Designing an antibody Fv against a bacterial thioredoxin family protein

The target is a thioredoxin family protein from bacteria: MEIKILGGGCSKCERLERLAREAASEVGAEAMFTKVKEMSEIMAYDIASTPALVINEEVKSSGRLPRKEEIAEWIRAARGAATQGL

The starting Fv, with heavy (HC) and light (LC) chains each numbered sequentially: VH: EVQLVQSGAEVKKPGASVKVSCKASGYNIRDYATHWVRQAPGQGLEWIGGIYLLFDATVYRRKFQGRVTMTADTSTSTVYMELSSLRSEDTAVYYCARRWGKAPLGVWGQGTLVTVSS VL: DVQVTQSPSSLSASVGDRVTITCRSSQSVRPNNGRNSLSWYLHKPGKAPQLLIYEISKRASGVPDRFSGSGSGTDFTLTISSLQPEDFATYYCMQKSGTTYTFGQGTKVEIK

The two are predicted to dock like this:
């Protein structure tokens, strides 16, 4: 699965990436992480604010730091969809 | 309540410019891109561009680049679209719009008729 | 540039008819994609456009369940299961492609 962090190198952006990496590790999911800092690429997701978390092109959060447990739930859901042959 | 209220109808000569306003209420215009869409008589809907105040950025449809400018005044919660070098084919109703949840262009202004005639 | 083509350009139908409008895009669209999505709008003279369907098949709030959207890849359909007198209007599909938005040319639905 692909996990994207939308936003510049702000402290919230770095914390979001750490939380997402920790959540993926706890779930045992293999994920490719991408930081998206280019403004025109961030604008494509039509978000209200940064940082934002995107999993397989779906925006999961914007403008807040989700709890690690929320991120883990989203990763499990994305992994479950893949194992069902989606 | 989220609302977009536009300025009144305009009549212009060819070669002039028009500036249409879109006053937003119920939200902060920095948090949502504002898009502009027009419809000429007998024609379909046509996207013109959008202004993204979060990023201090605008995106224009290529056809309009060089003739359109979008600006905003956050103190009055108002977005503007200015179209220059007007031609008769620019006669249209002009709409501002923004997203609603995940739906693009889900909230619309009432429209502004711009008539370009000699 | 993304091209979006609707069919038919116009149609005449009676109240109670099932109406089907198709939309073809030059760029593929998938559900739950934050960059690329397909929507349907209704537009009546003198009124602002009204959102009907977003993300291919999701009905906007307050839209009657006689409206449904379907499709995948590059081919999409709006269906009105039983046409009502208030449904005569022009219908548009629209594709969001990153920061650019492309409308189909429209389908005018007229009541016989």
């Amino acid at each position: 699965m692909e996990i994207k962090i939308l936003g510049g190198g702000c402290s919230k952006c770095e914390r979001l990436e750490r939380l997402a990496r920790e959540a993926a590790s706890e779930v045992g999911a293999e994920a490719m992480f991408t930081k998206v800092k280019e403004m025109s690429e961030i604008m494509a997701y039509d978000i209200a604010s940064t940082p934002a978390l995107v999993i397989n092109e779906e925006v999961k959060s914007s403008g807040r730091l989700p709890r690690k447990e929320e991120i883990a739930e989203w990763i499990r859901a994305a992994r479950g969809a893949a194992t069902q042959g989606l | 309540e989220v609302q977009l209220v536009q300025s009144g109808a305009e009549v212009k000569k060819p070669g002039a410019s028009v500036k249409v306003s879109c006053k937003a209420s119920g939200y902060n215009i920095r948090d949502y891109a504002t898009h502009w869409v027009r419809q000429a008589p007998g024609q379909g809907l046509e996207w013109i561009g959008g202004i993204y105040l979060l990023f201090d950025a605008t995106v224009y449809r290529r056809k309009f680049q060089g003739r359109v400018t979008m600006t905003a005044d956050t103190s009055t919660s108002t977005v503007y679209m200015e179209l220059s070098s007007l031609r008769s084919e620019d006669t249209a109703v002009y709409y501002c719009a923004r997203r609603w949840g995940k739906a693009p262009l889900g909230v619309w202004g009432q429209g502004t008729l711009v008539t370009v005639s000699s | 540039d993304v091209q979006v083509t609707q069919s038919p350009s116009s149609l005449s139908a009676s109240v109670g008819d099932r109406v089907t409008i198709t939309c073809r895009s030059s760029q593929s669209v998938r559900p739950n994609n934050g960059r690329n999505s397909l929507s349907w709008y209704l537009h009546k003279p003198g009124k602002a456009p009204q959102l009907l369907i977003y993300e291919i098949s999701k009905r906007a709030s307050g839209v009657p369940d006689r409206f449904s959207g379907s499709g995948s890849g590059t081919d999409f359909t709006l269906t009105i299961s039983s046409l009502q007198p208030e449904d005569f209007a022009t219908y548009y599909c629209m594709q969001k492609s990153g920061t650019t938005y492309t409308f189909g040319q429209g389908t005018k639905v007229e009541i016989k």

Every structure and binding outcome here comes from computation, not from experiment.

1. What happens with serine in place of HC Asp31, in CDR-H1? Result: a predicted gain, and this candidate becomes the current lead. Aspartate only grazes target Ala48, and serine grazes target Ile47 and Ala48. The contacts explain little, though shedding a charge beside these nonpolar loop residues may be favorable.

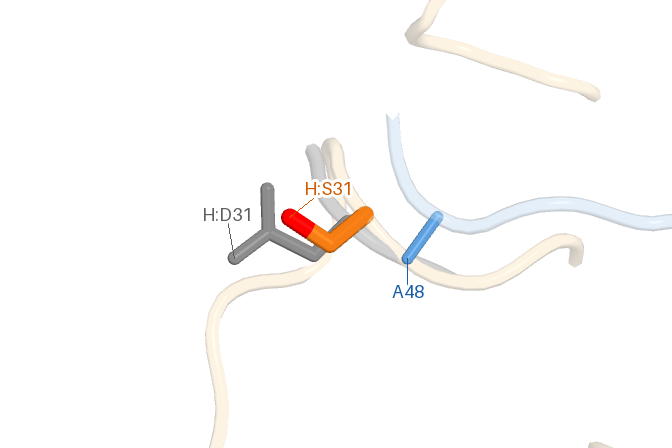
Serine in place of HC Asp31 near target Ala48, with the old side chain gray, the new one orange and the target blue. These views use one predicted model apiece and draw its polar contacts as dashes; the discussion ignores those that don't recur across predictions.

2. What about arginine in place of HC Lys102, in CDR-H3, with leucine in place of LC Gly34, in CDR-L1? Result: predicted binding is weaker, and neither mutation is kept. Lysine's salt bridge to target Glu58 gives way to a faint touch. Leucine rests on target Tyr45 but lacks glycine's backbone hydrogen bond to target Glu57. CDR-H1 and CDR-H2 gain contacts, while LC Arg35 loses its salt bridge to target Glu41. Either mutation could be responsible.

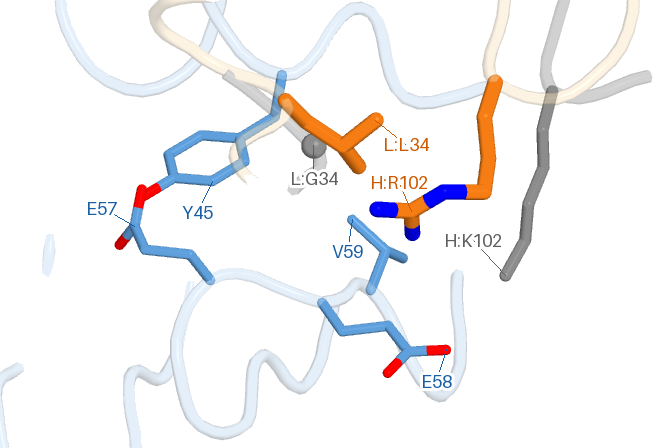
Leucine in place of LC Gly34 and arginine in place of HC Lys102, with target Tyr45, Glu57, Glu58 and Val59.

3. How does serine in place of LC Asn32, in CDR-L1, fare? Result: it is expected to hurt, so asparagine stays. Asparagine lies against target Glu58, whereas serine only brushes that residue and target Glu57. The shorter side chain probably cannot reach as well.

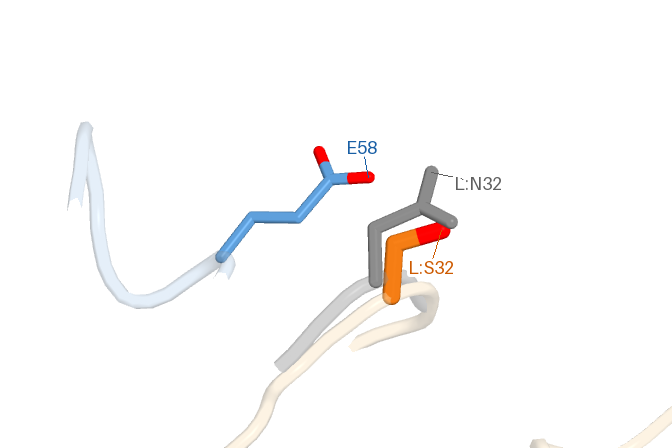
Serine in place of LC Asn32, with target Glu58.

4. What does tyrosine in place of HC Lys102 do? Result: a predicted loss, leaving the current lead unchanged. The ring leans on target Val59, but the salt bridge to target Glu58 is gone. Packing seems a poor substitute for a polar contact with this strand.

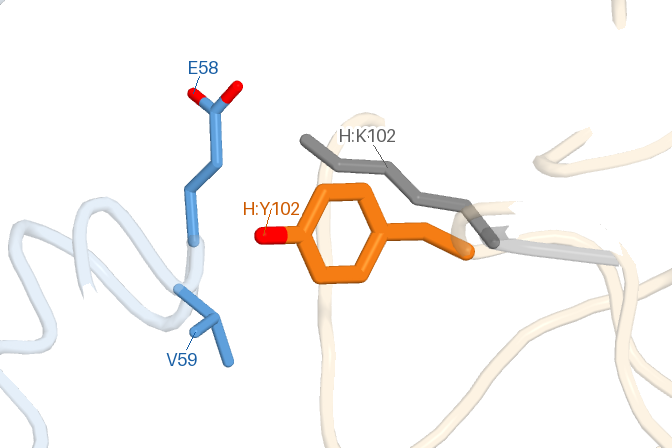
Tyrosine in place of HC Lys102, with target Glu58 and Val59.

5. And aspartate in place of LC Gly34? Result: predicted binding is stronger, and the mutation joins the current lead. Aspartate keeps the backbone hydrogen bond to target Glu57, packs against target Val59 and bonds to that valine's backbone. HC Lys102 trades its salt bridge for a bond to the same backbone, and HC Leu54 and HC Arg99 gain packing. Backbone groups on an exposed strand offer hydrogen bonds, and satisfying them plausibly outweighs bringing an acid near the target's glutamates.

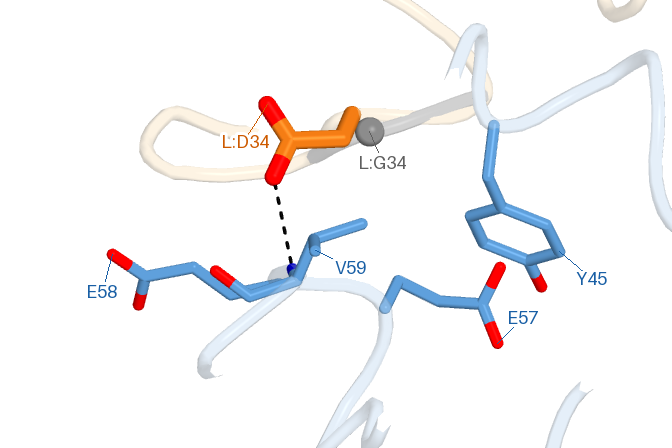
Aspartate in place of LC Gly34, with target Tyr45, Glu57, Glu58 and Val59.

6. What follows from histidine in place of LC Lys96, in CDR-L3? Result: a large predicted loss, so lysine remains. Both residues hydrogen-bond to the backbone of target Ala44, and the one new feature is that LC Arg35 nears the like charge of target Lys4. That hardly explains so large a change; perhaps lysine's positive charge matters, since histidine is mostly neutral.

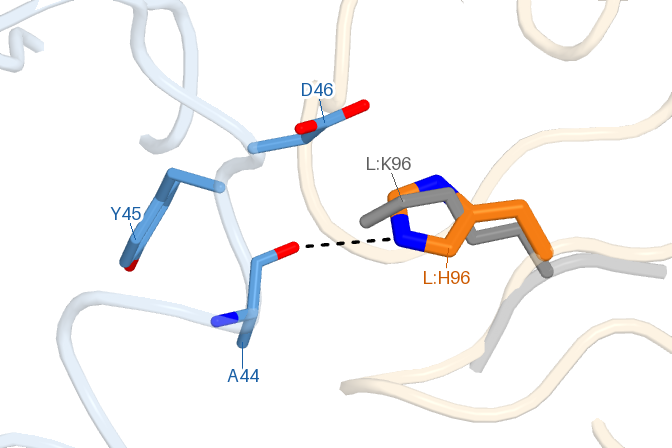
Histidine in place of LC Lys96, with target Ala44, Tyr45 and Asp46.

7. What if we put glutamate in place of LC Asp34? Result: predicted binding is much weaker, and aspartate stays. Glutamate preserves aspartate's hydrogen bonds, but it also presses against target Glu58, bringing negative charges together. Repulsion from the longer side chain is the likely cost, even though HC Lys102 regains its salt bridge to that residue.

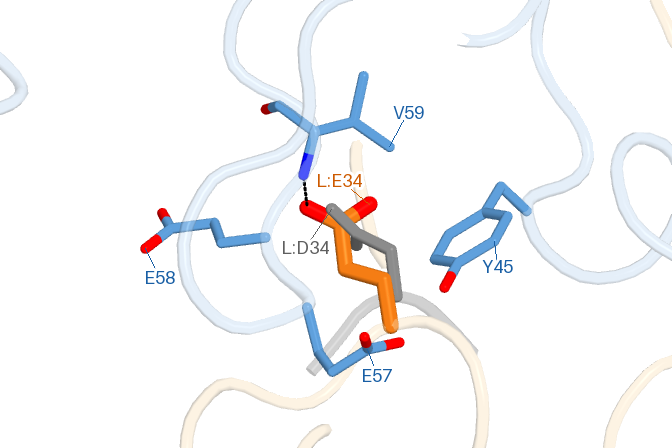
Glutamate in place of LC Asp34, with target Tyr45, Glu57, Glu58 and Val59.

8. In CDR-H2, what comes of leucine in place of HC Phe55 with serine in place of HC Ala57? Result: predicted binding is about the same, and the current lead stands. Phenylalanine covers target Met39, Ile42 and Met43 on a helix, while leucine covers target Met39, Ala48 and Ser49. Serine keeps alanine's contact with target Met43 but not with target Met39. New hydrogen bonds from HC His35 and HC Tyr52 to target Asp46 may offset the lost packing.

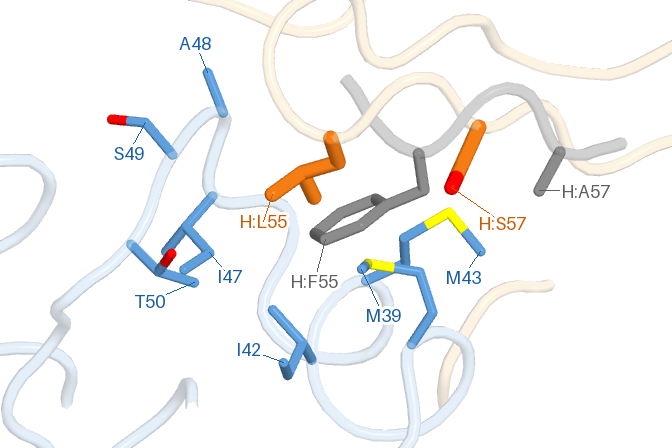
Leucine in place of HC Phe55 and serine in place of HC Ala57, with target Met39, Ile42, Met43, Ala48 and Ser49.

9. What should we expect from lysine in place of LC Asn33, in CDR-L1? Result: it is expected to hurt badly and is dropped. Either side chain sits against target Glu57, and lysine forms no salt bridge there. Meanwhile LC Arg35 loses its bridge to target Glu41, and HC Ala57 loses its packing on target Met39. The cost therefore seems indirect.

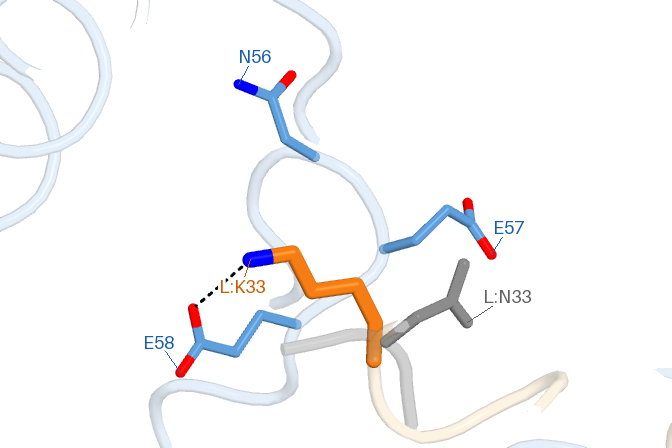
Lysine in place of LC Asn33, with target Asn56, Glu57 and Glu58.

10. How about leucine in place of LC Gly98, in CDR-L3? Result: a predicted loss, so glycine is retained. Leucine settles on target Ala44, which glycine scarcely reaches. However, LC Arg35 leaves target Glu41 for bonds with target Tyr45 and Glu57, close to the positive target Lys4, and HC Ala57 slips off target Met39. This rearrangement may cost more than the added packing returns.

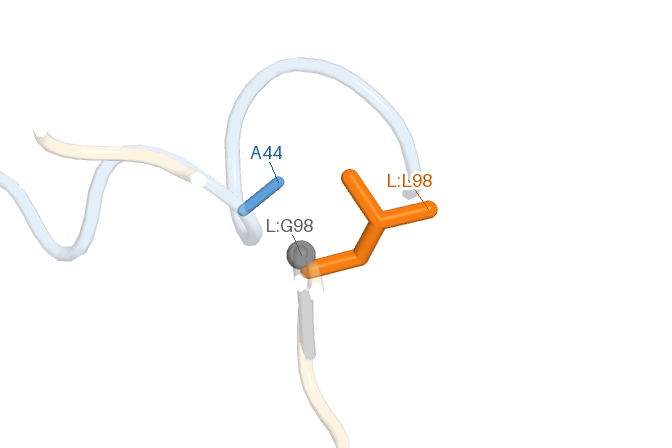
Leucine in place of LC Gly98, with target Ala44.

11. What happens with lysine in place of LC Asn32 and valine in place of LC Asp34? Result: predicted binding is far weaker, and both are set aside. Lysine turns a light touch on target Glu58 into a salt bridge. Valine lies against target Tyr45 and gives up the bonds to the target backbone at Glu57 and Val59. HC Lys102 loses its backbone bond too, and LC Arg35 shifts as in the previous candidate. Losing hold of the strand is a plausible cause, but the mutations are not tested separately.

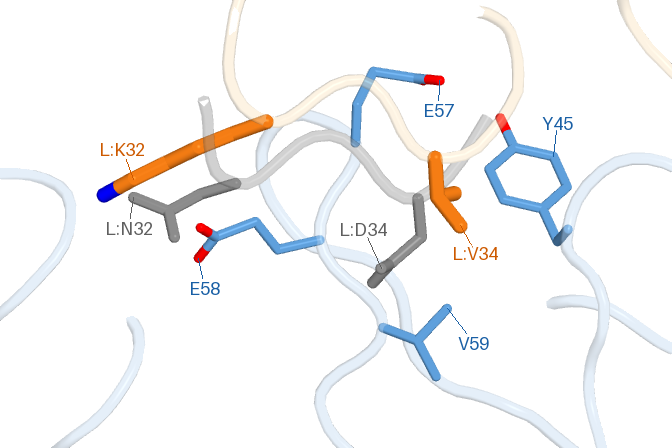
Valine in place of LC Asp34 and lysine in place of LC Asn32, with target Tyr45, Glu57, Glu58 and Val59.

12. In CDR-H1, what about glycine in place of HC Tyr32 with serine in place of HC Thr34? Result: the pair is expected to help, and both enter the current lead. Neither old residue touches the target steadily, nor does the serine, and glycine just skims target Asp46 and Ile47. Between them, however, HC Ala33 gains a backbone hydrogen bond to target Asp46. Smaller neighbors may let the loop settle closer, though neither mutation can be credited alone.

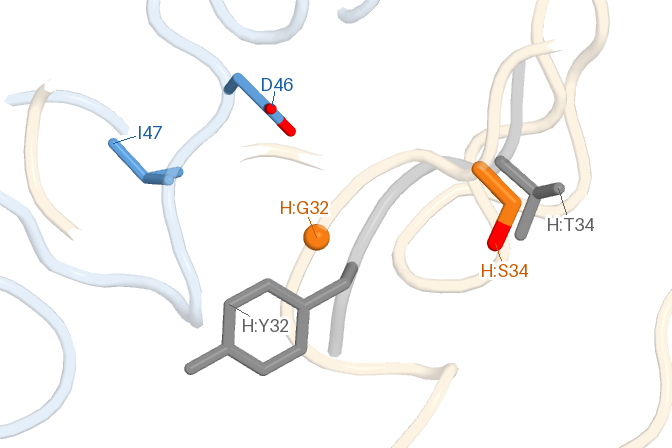
Glycine in place of HC Tyr32 and serine in place of HC Thr34, with target Asp46 and Ile47.

13. How does methionine in place of HC Tyr52, in CDR-H2, compare? Result: weaker predicted binding, so tyrosine stays. Methionine keeps the contact with target Met43 and adds one with target Asp46, so the contacts do not explain the loss. A rigid ring may simply fit better than a flexible chain.

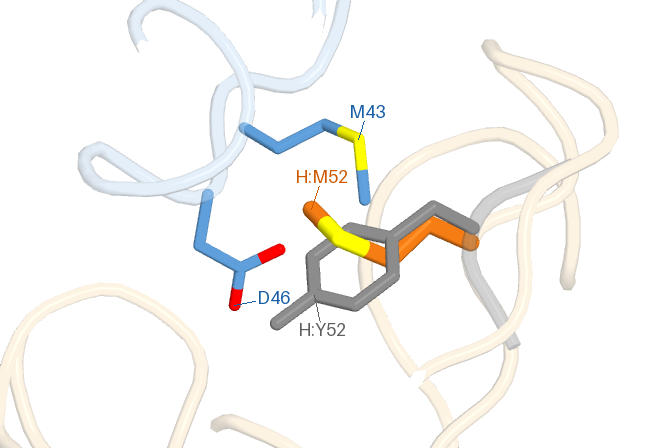
Methionine in place of HC Tyr52, with target Met43 and Asp46.

14. What comes of valine in place of HC Arg99, in CDR-H3, with isoleucine in place of LC Arg35, in CDR-L1? Result: a large predicted loss, and both arginines remain. Valine still touches target Asp46, but without arginine's salt bridge or bond to the backbone. Isoleucine still covers target Ala44 and Tyr45, but cannot pair with target Glu41. HC Ala33 also loses its hydrogen bond, and a new bridge from LC Lys96 to target Asp46 apparently cannot compensate. Each mutation's share is unknown.

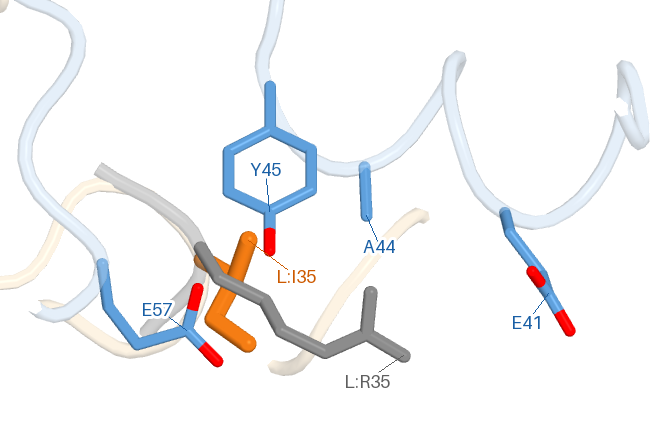
Isoleucine in place of LC Arg35, with target Glu41, Ala44, Tyr45 and Glu57.

15. And alanine in place of HC Val59, in CDR-H2? Result: essentially no predicted change, and the current lead keeps valine. Valine only grazes target Met43, and alanine makes no lasting contact, which suggests that this position is peripheral.

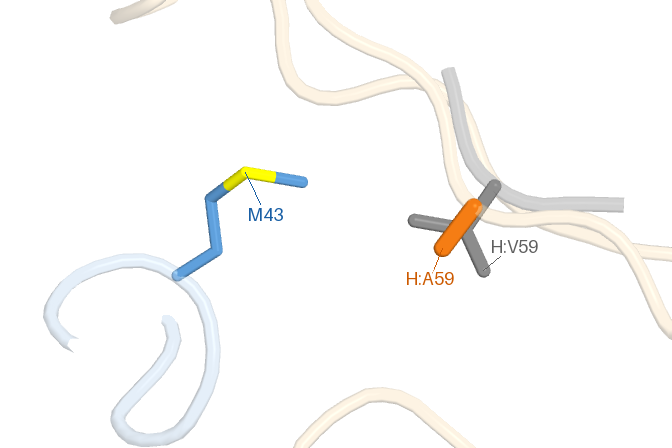
Alanine in place of HC Val59, with target Met43.

The best design overall is candidate 12, with a confidently modelled interface and much stronger predicted binding than the start. It carries serine in place of HC Asp31, glycine in place of HC Tyr32, serine in place of HC Thr34 and aspartate in place of LC Gly34.

Its sequence is: VH: EVQLVQSGAEVKKPGASVKVSCKASGYNIRSGASHWVRQAPGQGLEWIGGIYLLFDATVYRRKFQGRVTMTADTSTSTVYMELSSLRSEDTAVYYCARRWGKAPLGVWGQGTLVTVSS VL: DVQVTQSPSSLSASVGDRVTITCRSSQSVRPNNDRNSLSWYLHKPGKAPQLLIYEISKRASGVPDRFSGSGSGTDFTLTISSLQPEDFATYYCMQKSGTTYTFGQGTKVEIK

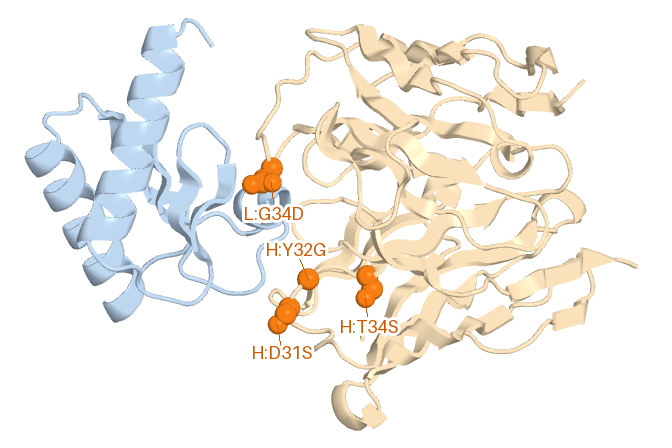
The whole final complex, with the target pale blue, the binder pale orange and the side chains that differ from the start as orange spheres.

What, then, does this target want from a binder? Over its helical Met39, Ile42 and Met43, the predictions favor nonpolar cover, supplied by HC Tyr52, HC Phe55, HC Ala57 and LC Thr99. Tyrosine is preferred to methionine at HC 52, while leucine and serine together are tolerated at HC 55 and 57. Around target Asp46, they favor the salt bridge and hydrogen bond of HC Arg99, with small, uncharged CDR-H1 residues flanking the backbone bond of HC Ala33.

They also favor long, positive side chains at LC Arg35, paired with target Glu41, and at LC Lys96, bonded to the backbone of target Ala44. Along target Glu57 to Val59, they favor hydrogen bonds to the backbone from the short LC Asp34 and from HC Lys102, with LC Asn32 and LC Asn33 packed alongside.

The predictions argue against a longer acid at LC 34, histidine at LC 96, tyrosine at HC 102, serine at LC 32, lysine at LC 33 and leucine at LC 98. Nonpolar residues at LC 34, LC 35 and HC 99 also look unfavorable, though they appear only in paired mutations. Every candidate that breaks the bridge from LC Arg35 to target Glu41 has weaker predicted binding, whatever contacts it adds elsewhere.